The target is FeoA1 from Rhodospirillales, possibly a single domain of the full protein. Its sequence is: MTHQELDGIVTLADLLPSQEAEIVRIETDDTVFKRRMQSLGVVLGTRVSLHRSAPLGDPRIYTLMGYSLGLRNAEARQIRVRVK

The site spans a helix carrying R35, R36, M37, S39 and L40, a strand running from S68 to L71, and neighbouring strands and loops that supply R52, P59, I61, M65, Y67 and R72. The starting minibinder has 94 residues: GLSKKELRESFEELEEEVAEELGLEKPPLHIDLSDRESILKAIERVKKPGVVIRVYDGPYDEDSDSDYTFVNVNDDGREELIKRLRERAEEVEQ

Predicted starting complex, target first:
């Protein structure tokens, strides 16, 4: 809950340009979105970094496993990551 | 935040910037993760460099642009993306 940041766990949308993280889990009631993300490699242990932000800060591009995903900030906020 | 229209435009601009950066050709490849044939066709296209990918899970609806994920693949990630698409195709009912 309020102490989750003690382990370096934040949302993917919280990632800074200098940071790398690992996917922890997807917290969402949207099973279609969850399945889409899992099919694209957003699964426990996958390394991810912030590659680029649109000029207004939303959406952003994240790099994982040699390819990149463009995600809206509302989507990225549903993905928990552990900062390395 | 951004209105729906502003977000869509921002998404498309970012997609175009990445395409120019990586030298990607048009038009984007569309992949419906709920459609096995769509996935199998996509795998064949992804084997070749140079395409921007839009991924959704469900029937295409031109009013539902917000439901896709933009994907770009370089040479290093192509095999991994193909692997995941194959795994997904095996899960999809024929």

The structures are predictions and every binding outcome is inferred from them, with nothing measured. Mutations are always in the binder, and each candidate is built on the running best and compared with it.

The first candidate carries E80S and L81M in the binder's third helix, where E80 rests against target M65 and Y67, and L81 against Y67. Predicted binding improves, and the pair enters the running best. S80 hydrogen bonds to the target's M65 backbone, M81 reaches target L40, and binder G77 gains a backbone hydrogen bond with target G66. The helix probably seats better, though neither mutation can be credited alone.

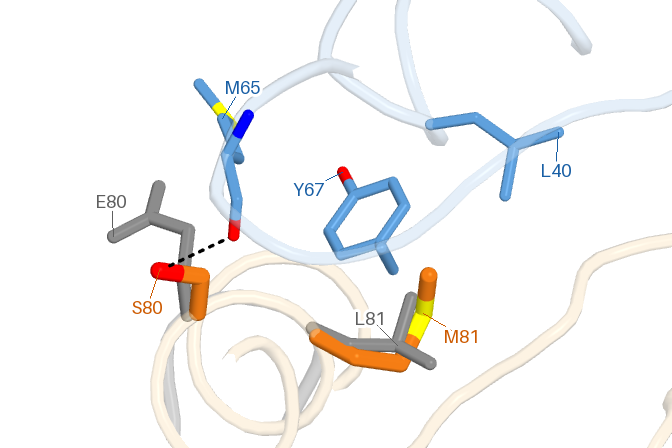
E80S and L81M beside target L40, M65 and Y67, with old side chains gray, new ones orange and target residues blue. Only one of the repeated predictions is pictured each time, with dashes for its possible hydrogen bonds; the text follows the consensus of the predictions, so the two can differ.

T69M changes a residue in the binder's third strand that hydrogen bonds to target R36 and lies against M37, L40 and L69. For predicted binding, it is harmful. Methionine adds contact with target L71 but gives up the hydrogen bond, and binder D57 loses its salt bridge to target R35. Extra nonpolar contact apparently cannot replace threonine's small size and hydroxyl.

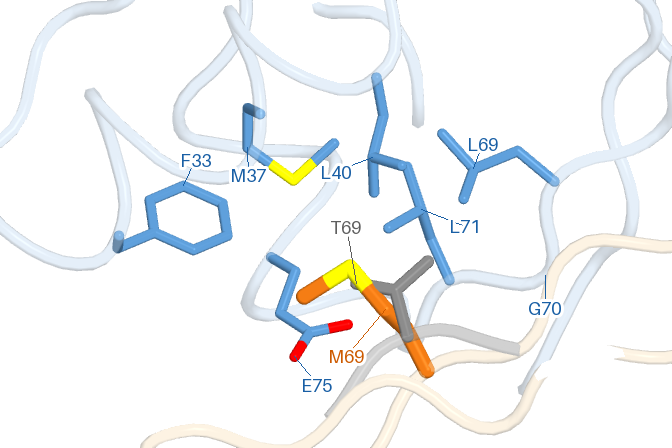
T69M with target M37, L40, L69 and L71.

D76L and R84L alter the third helix. D76 only grazes target M65 and G66, while R84 hydrogen bonds to the target backbone at Q38 and S39 and touches G41 and M65. The pair renders the binder less potent in the prediction. L76 gains nothing, L84 trades the hydrogen bonds for packing on target L40 and Y67, and binder S80 loses its bond to target M65. Either mutation could be responsible.

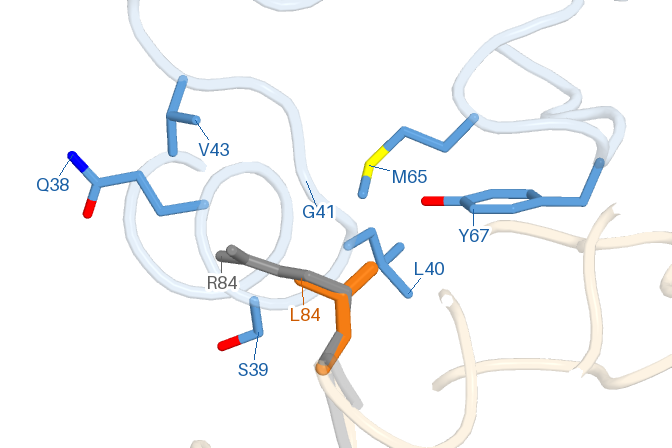
R84L with target Q38, S39, L40, G41, M65 and Y67.

V71F enlarges a third-strand residue nestled against target L40, Y67 and L69. Predicted binding worsens sharply. The phenylalanine loses Y67, and binder G77 and S80 lose their hydrogen bonds to the target's M65–G66 loop. The ring is probably too large for this space and displaces the third helix.

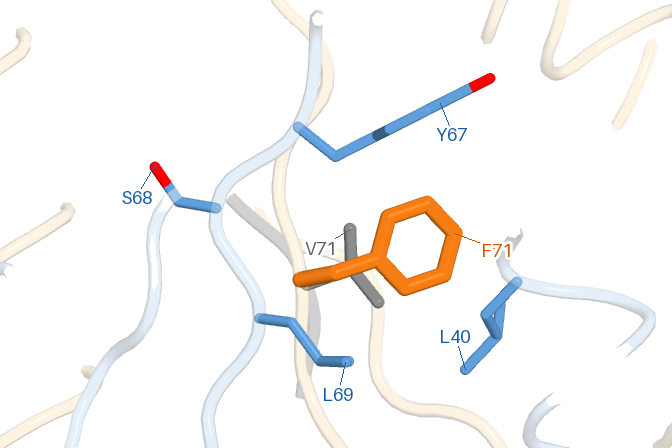
V71F with target L40, Y67, S68 and L69.

F11E replaces an aromatic residue in the first helix that lies across target P59, G70, L71 and R72. The model finds it beneficial, and it is carried forward. E11 keeps the P59 contact and forms a salt bridge with R72. Pairing with that positive charge seems to be worth more than the ring's broader packing.

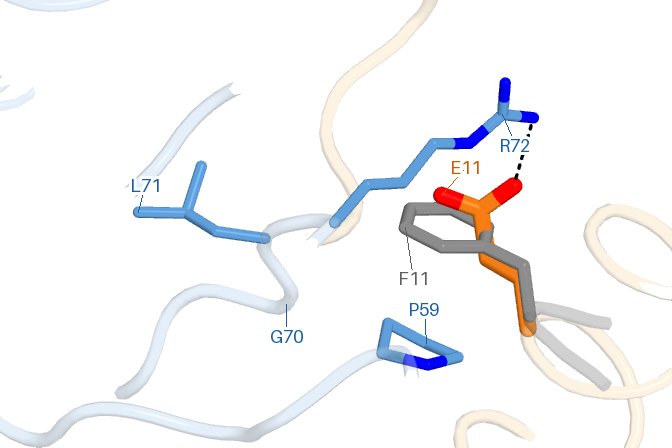
F11E with target P59, G70, L71 and R72.

V18P alters a first-helix residue touching target I61. It leaves the binder less potent by prediction. Proline makes no lasting contact, and target R52 loses binder L14 and E21 while picking up E17. Lacking a backbone amide hydrogen, proline likely distorts the helix that presents these residues.

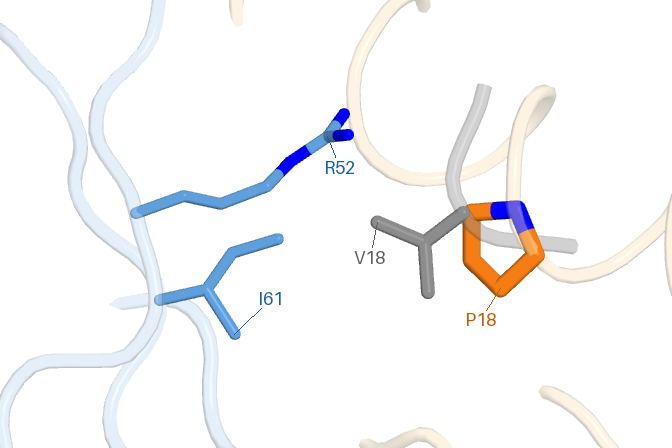
V18P with target R52 and I61.

D32N removes a charge from the binder's first strand, at a position with no stable target contact. Predicted binding holds, and the running best is unchanged. Asparagine also stays clear of the target, which probably explains the indifference.

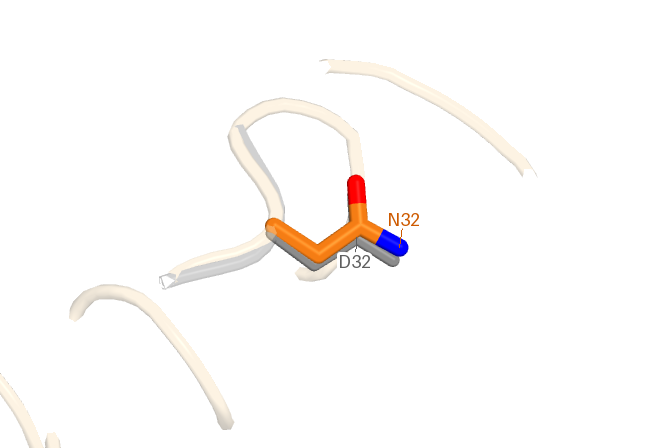
D32N, with no target residue near enough to draw.

The next candidate combines D57E and R84S. Loop residue D57 touches target V32 and now forms a salt bridge with R36, while R84 bonds to the backbone at the end of that target helix. The combination is predicted to be harmful. E57 pairs with target R35 instead, and S84 barely reaches the target. Losing arginine's bonds with no packing in return is a plausible cost, but the switched salt bridge may also matter.

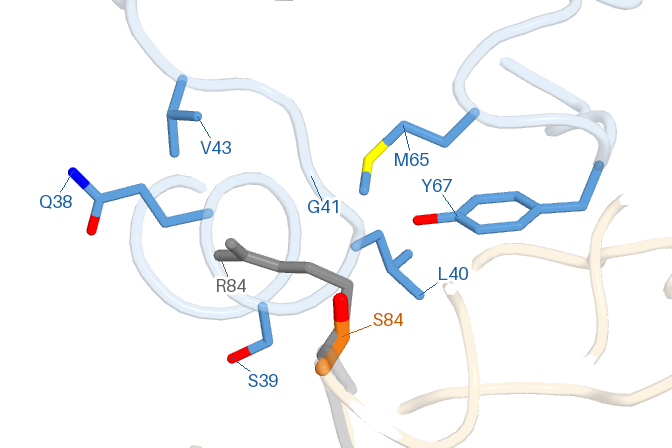
R84S with target Q38, S39, G41, M65 and Y67.

L7F, E17G, N72D and S80T arrive together. Binder L7 touches target D58 and R72, E17 skims R52, N72 hydrogen bonds to S68, and S80 bonds to the M65 backbone. The set lowers predicted potency. F7 loses target R72, D72 keeps only the backbone bond to S68, and T80 loses the bond to M65. Glycine may also loosen the first helix, so the blame cannot be assigned.

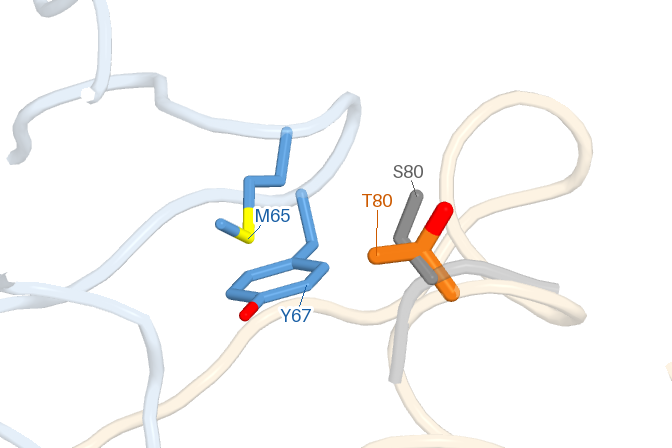
S80T with target M65 and Y67.

V55L and G77A each add a carbon. V55, in the second strand, sits against target R36 and L40, and G77 makes a backbone hydrogen bond with target G66. Computed binding worsens greatly. L55 loses R36, A77 touches Y67 but loses the backbone bond, and binder R84 comes away from target G41 and M65. At least one of these positions seems to lack room for growth.

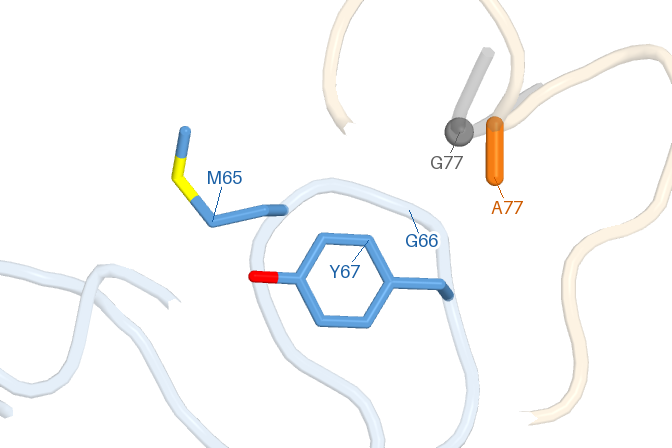
G77A with target M65, G66 and Y67.

R8K, L14I and R84L come next. Binder R8 sits near the like charge of target R72, L14 touches R52, A54, P59, R60 and I61, and R84 bonds to the Q38 and S39 backbone. For predicted binding the set is inconsequential, and it is not kept. K8 stays off the target, I14 loses R52 and R60, and L84 packs on L40 and Y67. Gains and losses may cancel. Leucine at 84 appears tolerable, which casts suspicion on D76L in the earlier pair.

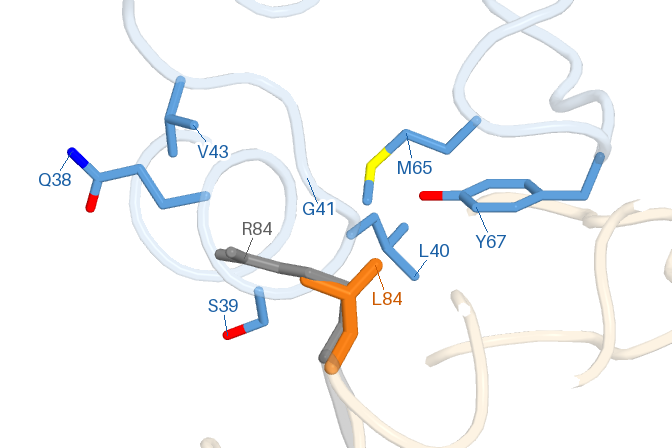
R84L with target S39, L40, G41, M65 and Y67.

Another candidate carries E17D, E21F, D57M and T69V. Binder E17 skims target R52, E21 and D57 form salt bridges with R52 and R36 respectively, and T69 hydrogen bonds to R36. The binder becomes far less potent in the prediction. D17 loses contact, and F21, M57 and V69 offer only packing. Although binder D67 picks up target R36, stripping the arginines of their established polar partners is the likely cost.

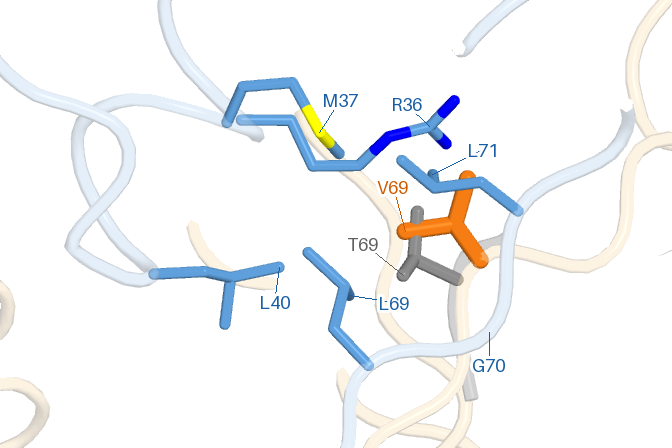
T69V with target R36, M37, L40 and L71.

S10A removes a first-helix hydroxyl that hydrogen bonds to the backbone of target D58. Predicted binding holds, and the running best stays as it is. Alanine only brushes D58 and P59, so the bond seems dispensable, perhaps because water can satisfy that backbone equally well.

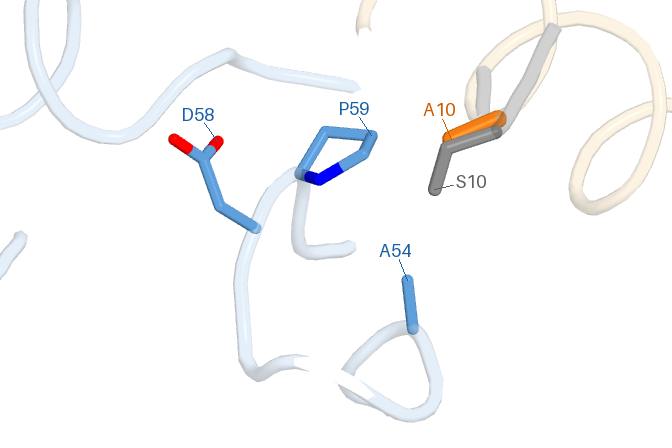
S10A with target A54, D58 and P59.

L14I and R84L return with L33N and N72F. Binder L14 lies against the target patch around P59 and I61, R84 bonds to the Q38 and S39 backbone, L33 touches R36, and N72 bonds to S68. The combination is predicted to be beneficial, and all four mutations are kept. N33 hydrogen bonds to target S39, and F72 packs on I61 while keeping the backbone bond to S68. I14 retains most of its patch, and L84 covers target L40 and Y67. Since L14I and R84L brought no gain alongside R8K, N33 or F72 may be the source, though neither is isolated.

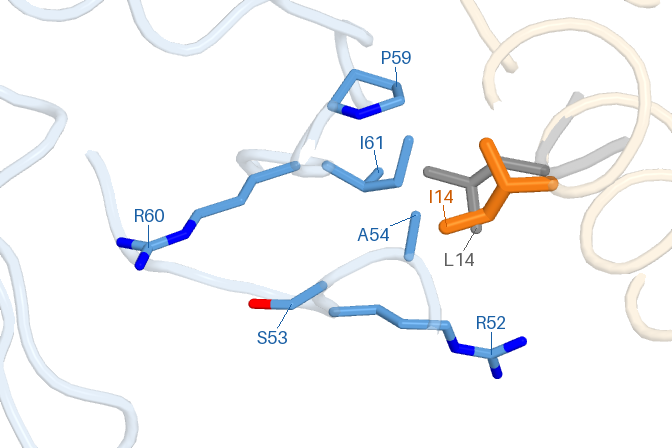
L14I with target R52, A54, P59, R60 and I61.

L22K adds a charge at a first-helix position with no steady hold on the target. It renders the binder neither more nor less potent by prediction, and is left behind. Lysine merely grazes target H51, probably too peripherally to matter.

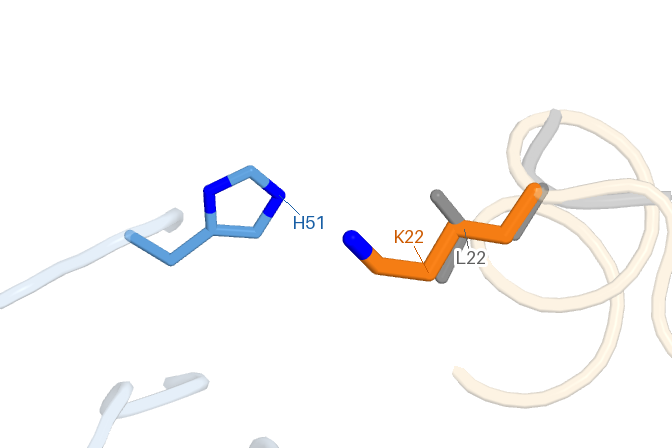
L22K with target H51.

S10A is now combined with P49G and F70Q. Binder S10 bonds to the target's D58 backbone, P49 lies in a loop off the interface, and F70 packs on target I61 and pairs backbones with G70. Predicted binding improves, and all three are carried forward. Q70 keeps the backbone bond but sheds the packing, while A10 and G49 make little or no contact. Binder E17 gains a salt bridge to target R52, and E21 a hydrogen bond to H51. Removing the ring may let the first helix settle, but P49G could also contribute.

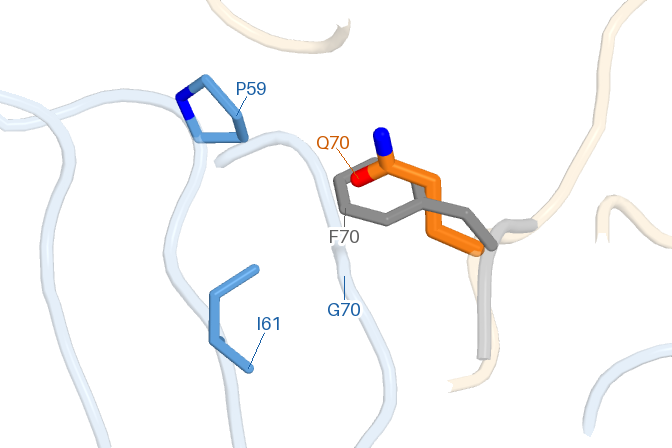
F70Q with target P59, I61 and G70.

L7K, R8A, E21D and Y68W are tried together. Binder L7 touches target D58 and R72, R8 is near R72, E21 engages H51 and R52, and Y68 skims R36. For predicted binding, the set is harmful. K7 and A8 make no steady contact, W68 adds nothing, and the shorter D21 keeps R52 but misses H51. Binder E17 also loses its salt bridge, suggesting a looser grip along the first helix.

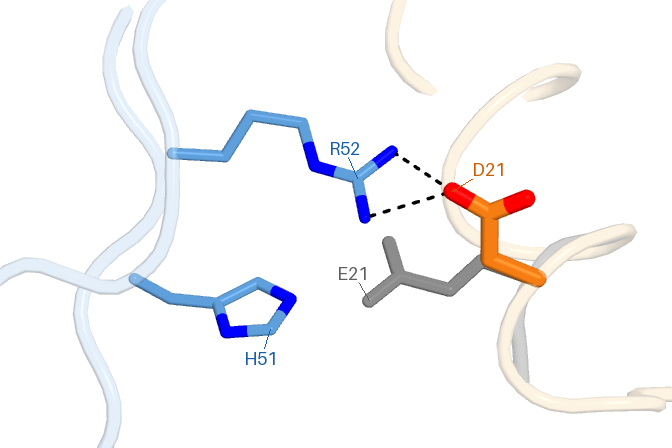
E21D with target H51 and R52.

The overall best carries S10A, F11E, L14I, L33N, P49G, F70Q, N72F, E80S, L81M and R84L. It is predicted to bind far better than the start, with a confidently modelled interface: GLSKKELREAEEEIEEEVAEELGLEKPPLHIDNSDRESILKAIERVKKGGVVIRVYDGPYDEDSDSDYTQVFVNDDGRESMIKLLRERAEEVEQ

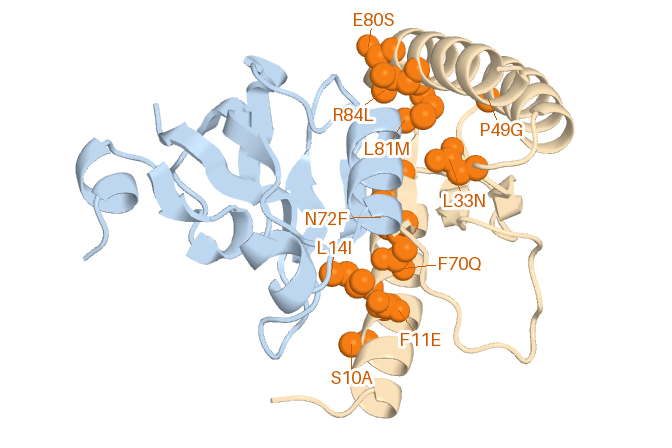
The final complex, with the target pale blue, the binder pale orange and side chains that differ from the start as orange spheres.

The predictions favor a binder whose third strand pairs with the target's, through backbone bonds from positions 70 and 72 to target G70 and S68. Beside that pairing, binder 69 suits threonine, which bonds to target R36, and 71 suits a compact valine against target L40 and L69. Binder V55, M81 and L84 extend the nonpolar cover over target L40 and Y67, while I14 and F72 cover I61. The target's M65–G66 loop appears to prefer small neighbours, such as binder G77 and S80.

Around this core, the predictions favor acidic partners for the target's arginines: E11 for R72, E17 and E21 for R52, and D57 for R36. Binder positions 10, 22 and 32 tolerate the changes tried. The main things to avoid are bulk at 69 or 71, proline within the first helix, enlarging 55 and 77 together, and trading the arginines' polar partners for nonpolar side chains.